Q: A phenylalanine stands out from a helix of the target, a Crp/Fnr family transcriptional regulator from Ramlibacter, and a 72-residue minibinder is modelled against it.

Target sequence: MREEPLLSAQERAAICGGRWFAGLAPTLRHDLLRVLRVRRHADGECIFERGAPALEWLGCAAGAVRIASTTPAGKELTLTYVRPGRWFGDPPLAAETVRSHDAFAQGPATTVAVSRAHLLDVLRAHPDFAVALVQLQGLRLQQAFGLLEDVASLTLRARLARQLLHLMRGHGEACRGGEVRIALRLQQHRLAELIGCSRQRVNEQLRALAADQVIRREKGLLVVRSPHRLQDVAASGSH

Starting binder: MSEKEKIKKLKKEMEEIQKEFFENVNVDDPDQLEKFAKKMLEILETLSSAFPITAFFMKKYKEVLNFLVKRR

What surrounds that ring?

A: The target's Phe145 shares a hydrophobic stretch of helix with Val131, Val134, Leu141 and Leu148, with charged Asp90, Arg140 and Glu149 around it. Every structure and binding effect discussed here is computed rather than measured.

Q: What happens when Met14, in the binder's first helix, goes to Phe?

A: Predicted binding is improved, and this variant becomes the current lead. Methionine lies against target Leu141 and Phe145. The ring keeps both and also reaches Gly138 and Gln142, probably filling the space that glycine leaves open.

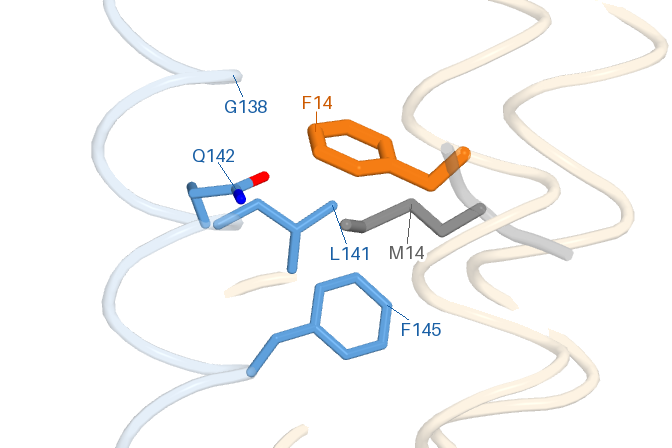
Met14 to Phe beside Gly138, Leu141, Gln142 and Phe145, with the old side chain gray, the new one orange and target residues blue. In every panel, a dashed line is a polar contact in that particular model; the text follows the consensus of the predictions, so the two can differ.

Q: And Val25 to Leu, in the following loop?

A: It underperforms in silico and is dropped. Either residue touches target Val131, but the binder's Phe22, Tyr61 and Leu65 lose contact with target Val134. The longer side chain may displace its neighbours.

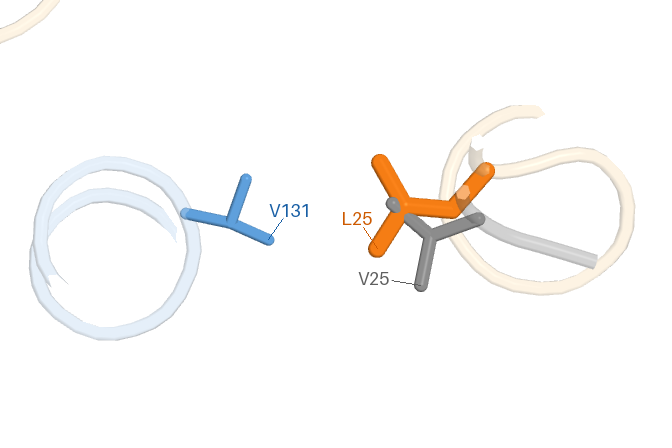
Val25 to Leu beside target Val131.

Q: What about Phe67 to Tyr, in the third helix?

A: This mutation is predicted to strengthen binding and joins the lead. The ring stays against target Leu93 and Leu123 and trades Leu120 for Ala130. No hydrogen bond appears, so the gain may come from how the ring sits.

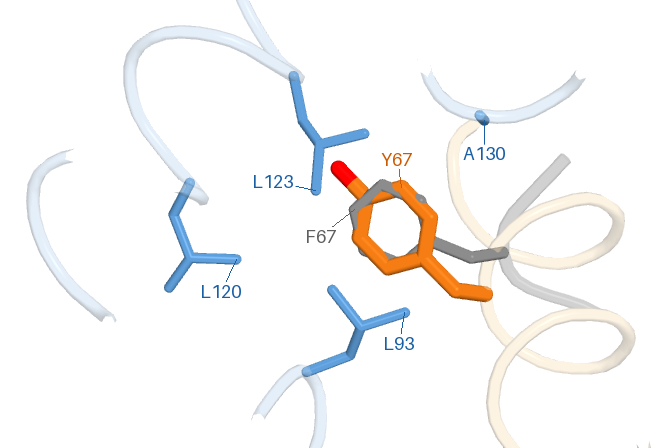
Phe67 to Tyr among target Leu93, Leu120, Leu123 and Ala130.

Q: How does Gln18 to Ala, in the first helix, fare?

A: Predicted binding is sharply reduced, so it is discarded. Glutamine only grazes target Val134 and Gly138, and alanine makes no lasting contact. The binder's Glu15 also loses its hydrogen bond to target Gln142, suggesting an indirect effect.

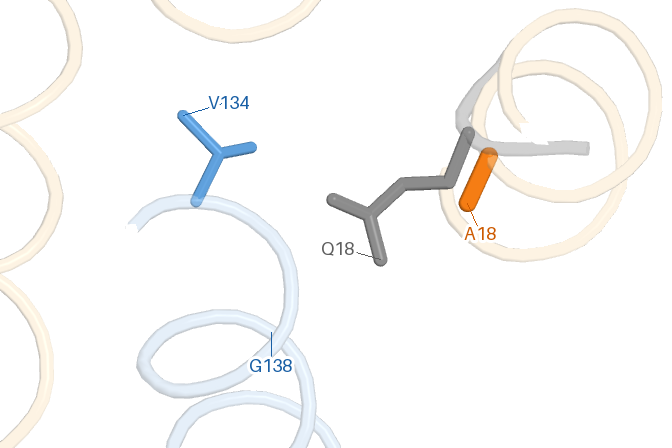
Gln18 to Ala near target Val134 and Gly138.

Q: And Thr54 to Pro, early in the third helix?

A: It is inferior by the score, and the lead stands. Proline gives up threonine's contact with target Leu148. Although contacts form elsewhere, the binder's Ile7, Leu10 and Lys11 each lose one, as if the rigid backbone shifts the helices.

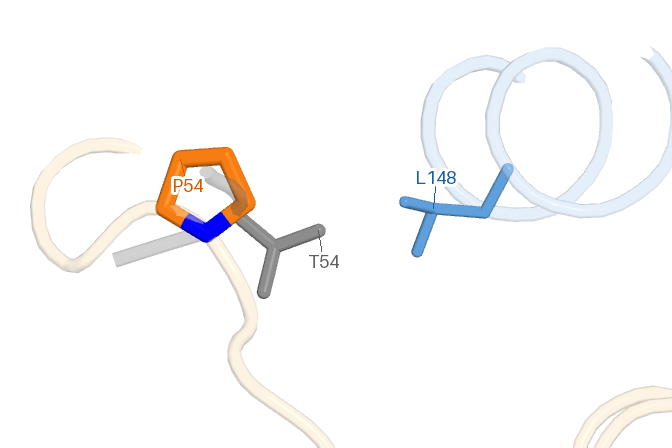
Thr54 to Pro near target Leu148.

Q: What does Gln18 to Val do?

A: Predicted binding is far weaker, and the variant is set aside. No reliable bound arrangement emerges, so contacts cannot explain it. Both nonpolar replacements fare badly, which may indicate a preference for polarity here.

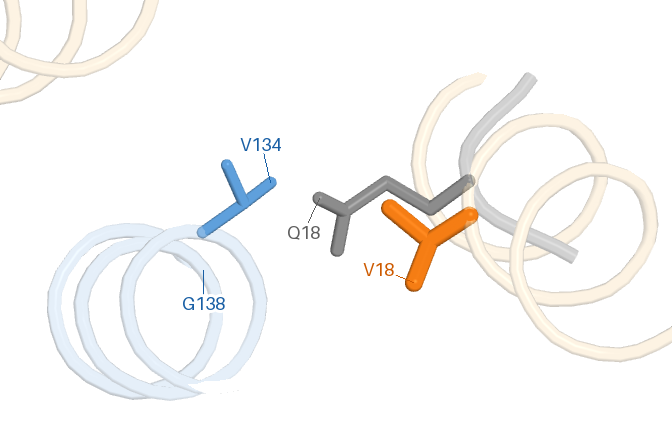
Gln18 to Val near target Val134 and Gly138.

Q: What about Lys59 to Leu with Leu65 to Phe, both in the third helix?

A: The pair underperforms heavily in silico, and neither stays. Position 59 brushes target Ser100 instead of Val98, while position 65 remains against target Val134. The binder's Phe36 loses that valine, and the Glu15 hydrogen bond disappears. Crowding by the new ring is plausible, but the mutations cannot be separated.

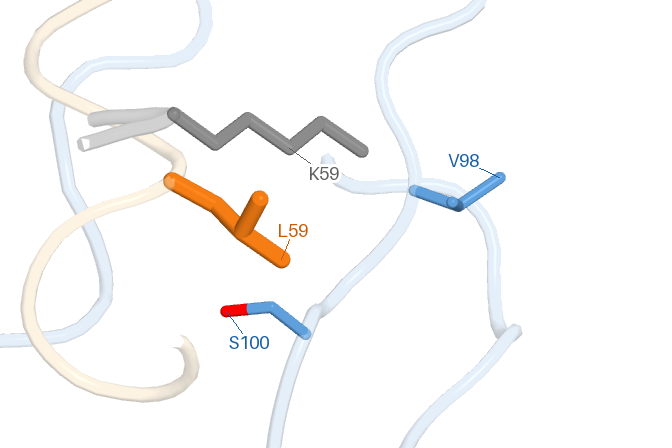
Lys59 to Leu near target Val98 and Ser100.

Q: And Gln18 to Ser with Lys60 to Gln?

A: Predicted binding is stronger, and both enter the lead. Serine is polar but makes no persistent target contact. Gln60 rests against target Asp90 as lysine does, without bringing a positive charge near target Arg140. The binder's Lys59 also gains a hydrogen bond to the backbone of target Val98. Reduced repulsion could explain the gain, though neither mutation is tested alone.

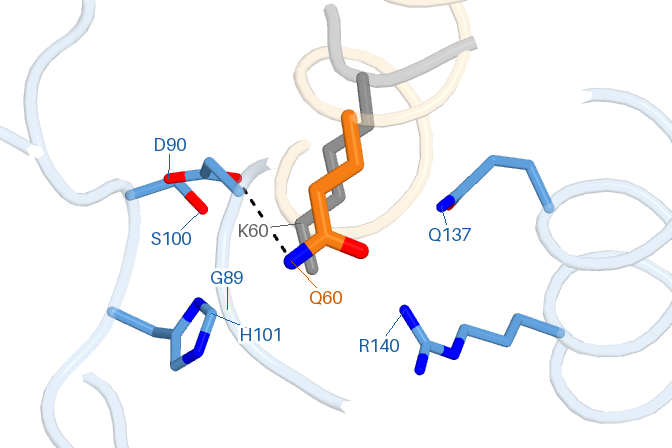
Lys60 to Gln near target Asp90, Ser100, Gln137 and Arg140.

Q: How does Lys4 to Leu, near the binder's start, compare?

A: Predicted binding is essentially unchanged, so lysine stays. It skims target Ala152 and Ser153, whereas leucine settles against both and Glu149. Extra packing at this edge seems to count for little.

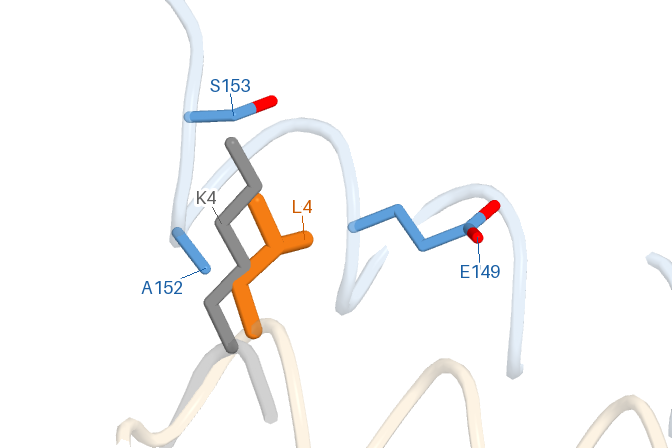
Lys4 to Leu beside target Glu149, Ala152 and Ser153.

Q: What about Leu47 to Thr in the second helix, with Phe57 to Val and Met58 to Val in the third?

A: The variant is superior by the score and becomes the current lead. Thr47 keeps the contact with target Phe145. Val57 stays against target Arg140 and exchanges Ala144 for Leu141, while Val58 loses methionine's faint touch on Leu141. The binder's Gln60 gains a hydrogen bond to Arg140. Smaller side chains may seat the helices better, but the credit belongs to the group.

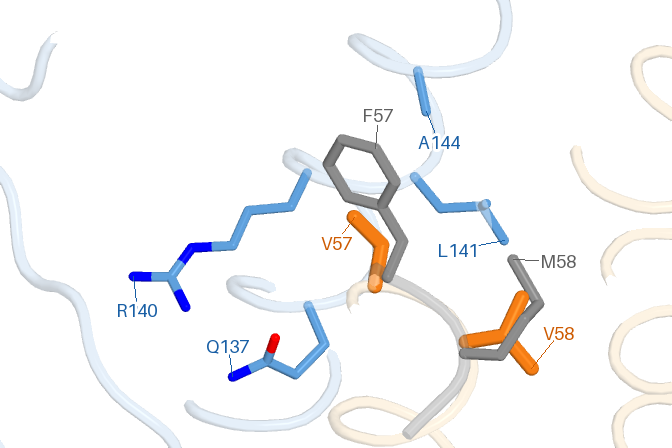
Phe57 to Val and Met58 to Val near target Arg140, Leu141 and Ala144.

Q: And Phe56 to Tyr, Glu63 to Pro and Leu65 to Ser together?

A: They are predicted to weaken binding greatly, and none is kept. Tyr56 holds target Leu79 and His101, swapping Ser100 for Ile67. Pro63 removes a negative charge near target Asp90, and position 65 has no stable target contact before or after. The binder's Tyr61 loses target Val134 and Gly138, and the Glu15 hydrogen bond goes. Proline or the loss of leucine's bulk might unsettle the third helix.

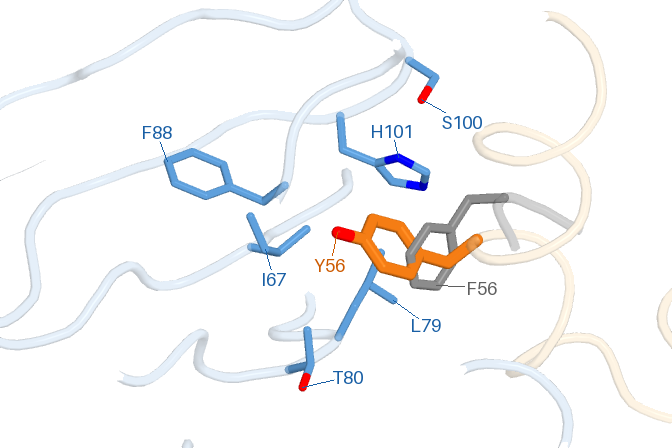
Phe56 to Tyr near target Ile67, Leu79, Ser100 and His101.

Q: What does Phe56 to Tyr do alone?

A: Predicted binding is about the same, and the lead keeps phenylalanine. Tyrosine retains target Leu79 but leaves Ser100 and His101. The preceding drop therefore probably involves the other mutations.

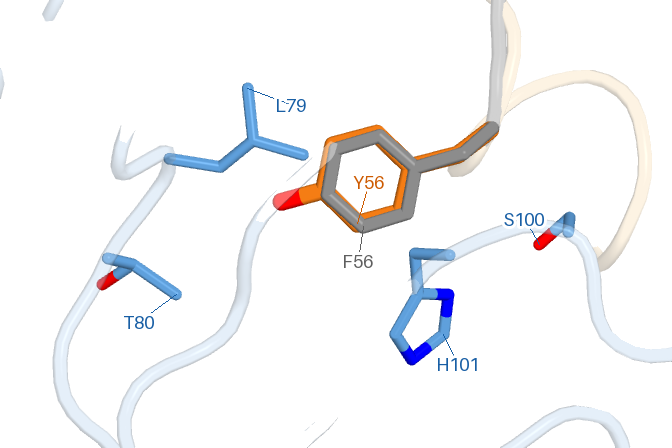
Phe56 to Tyr beside target Leu79, Ser100 and His101.

Q: What about Ile7 to Lys, Phe14 to Met and Thr47 to Trp?

A: Predicted binding is much weaker, so all are rejected. Lys7 abandons isoleucine's packing on target Leu148 and Glu149. Met14 gives up target Gly138 and Gln142, undoing the earlier gain, and Trp47 still meets target Phe145 with far more bulk. Each could contribute.

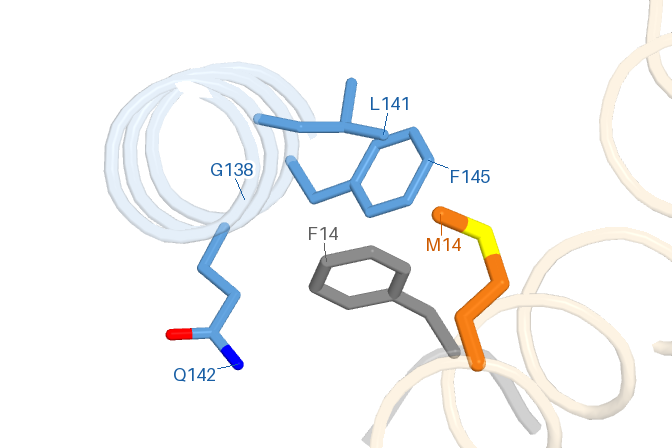
Phe14 to Met beside target Gly138, Leu141, Gln142 and Phe145.

Q: And Lys4 to Leu with Glu63 to Pro?

A: The pair is level with the lead in silico and is not adopted. Leu4 adds target Glu149 and Ser153 to Ala152. Pro63 removes the charge near target Asp90 and grazes Leu93, while Gln60 loses its bond to target Arg140. Proline appears tolerable here, shifting suspicion for the earlier drop toward Leu65 to Ser.

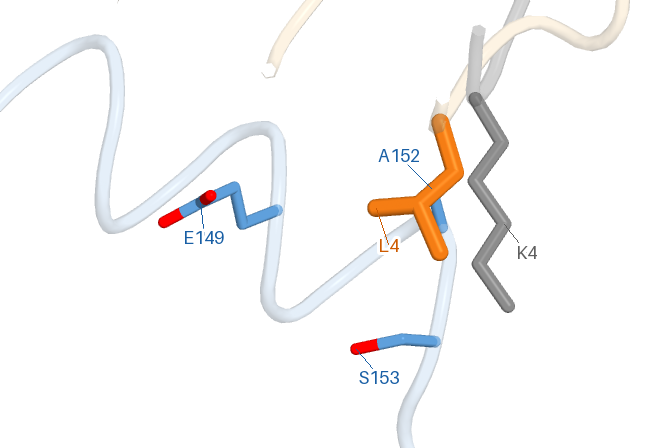
Lys4 to Leu against target Glu149, Ala152 and Ser153.

Q: How do Phe56 to Ser, Glu63 to Ile and Tyr67 to Trp fare?

A: Predicted binding hardly moves, and the lead remains. Ser56 replaces aromatic packing with a hydrogen bond to target Ser100. Ile63 sheds the charge and meets target Ala94, and Trp67 trades target Ala130 for Leu120. Gains and losses may cancel.

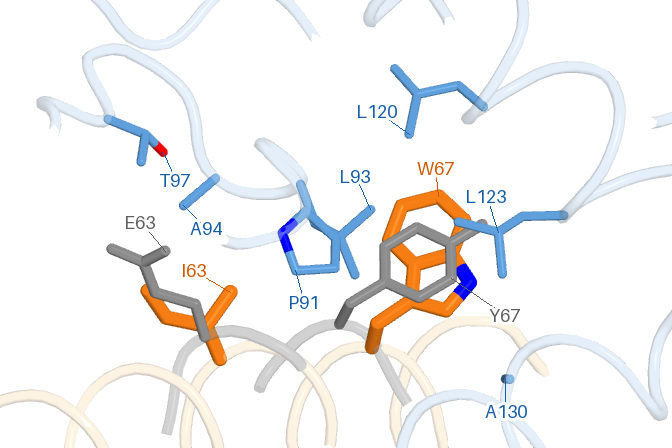
Tyr67 to Trp and Glu63 to Ile near target Leu93, Ala94, Leu120, Leu123 and Ala130.

Q: What about Glu3 to Arg, in the first helix?

A: Predicted binding is practically unchanged, so glutamate stays. Neither residue keeps contact with the target, which presumably makes the charge reversal unimportant.

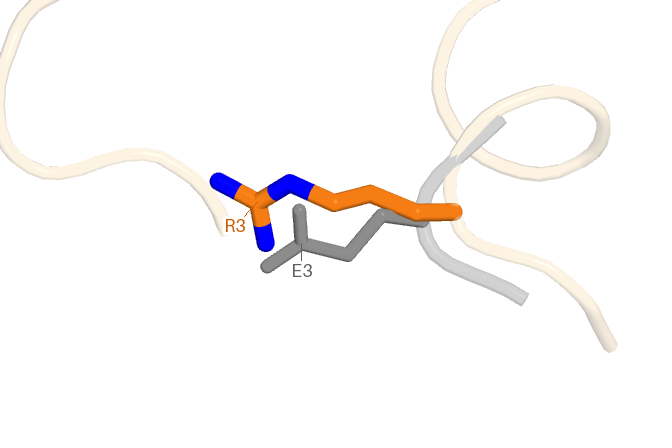
Glu3 to Arg, with no target residue close enough to draw.

Q: And Lys59 to Asn with Glu63 to Pro?

A: The variant roughly ties by the score and is not retained. Asn59 touches target Ser100 but forfeits lysine's salt bridge to Asp90 and backbone hydrogen bond to Val98. Pro63 rests on target Pro91, and removing glutamate's repulsion from Asp90 may compensate.

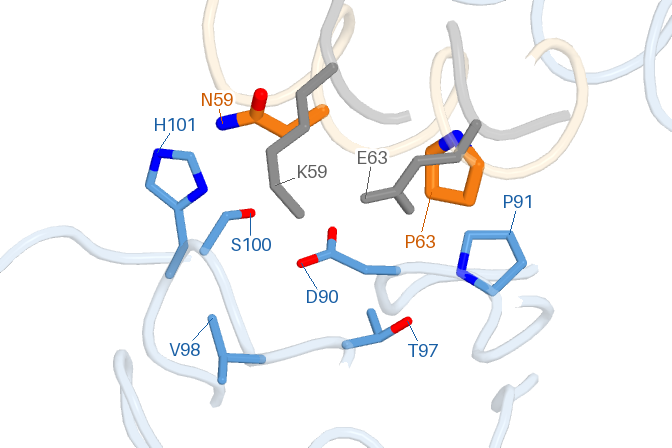
Lys59 to Asn and Glu63 to Pro near target Asp90, Pro91, Val98 and Ser100.

Q: What happens with Ile7 to Thr and Lys59 to Asn?

A: Predicted binding is reduced, and the lead holds. Thr7 keeps target Leu148 but loses Glu149. Asn59 gives up both of lysine's bonds without a replacement, this time with the binder's Glu63 still present. Either mutation could be responsible.

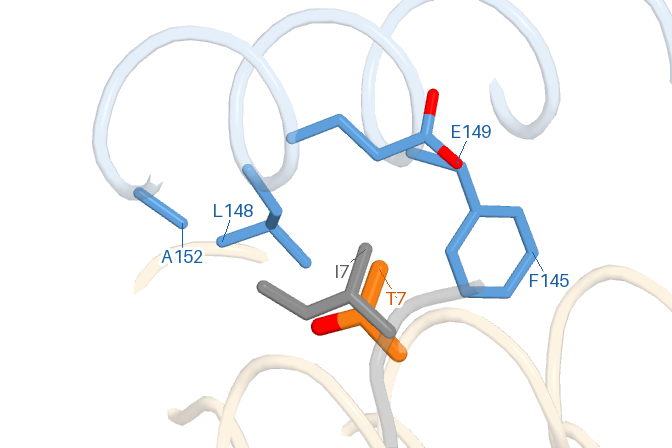
Ile7 to Thr near target Phe145, Leu148 and Glu149.

Q: Which design comes out best?

A: The one carrying Phe14, Ser18, Thr47, Val57, Val58, Gln60 and Tyr67. Its predicted binding is far stronger than the starting binder's, and its interface is modelled with confidence.

Final binder: MSEKEKIKKLKKEFEEISKEFFENVNVDDPDQLEKFAKKMLEILETTSSAFPITAFVVKQYKEVLNYLVKRR

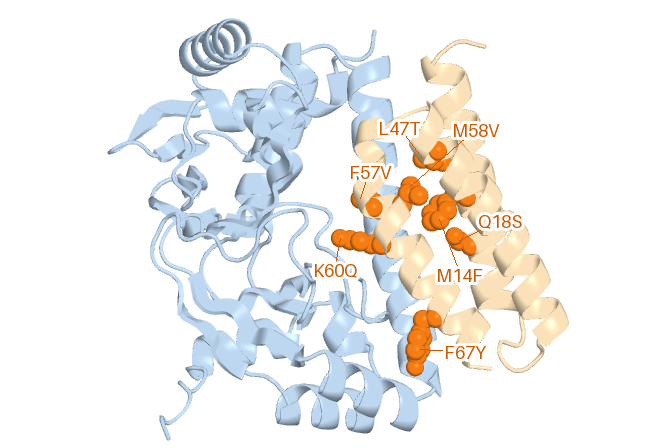
The final complex, with the target pale blue, the binder pale orange and side chains that differ from the start as orange spheres.

Q: What does this target want from a binder?

A: The predictions favor hydrophobic cover along its helix. The clearest gains come from Phe14, over target Gly138 to Phe145, and Tyr67, against target Leu93, Leu123 and Ala130. The binder's Ile7, Leu10, Phe22, Tyr61 and Val64 supply further packing, and smaller residues at 47, 57 and 58 are favored as a set.

Polar contacts border that surface: Lys11 with target Glu149, Glu15 with target Gln142, Lys59 with target Asp90, and neutral Gln60 with target Asp90, Ser100 and Arg140. Binder positions 3, 4, 56 and 63 appear permissive.

The predictions disfavor Ala or Val at 18, Leu at 25 and Pro at 54. Replacing Ile7 or Leu65 also looks risky, although those mutations only appear alongside others.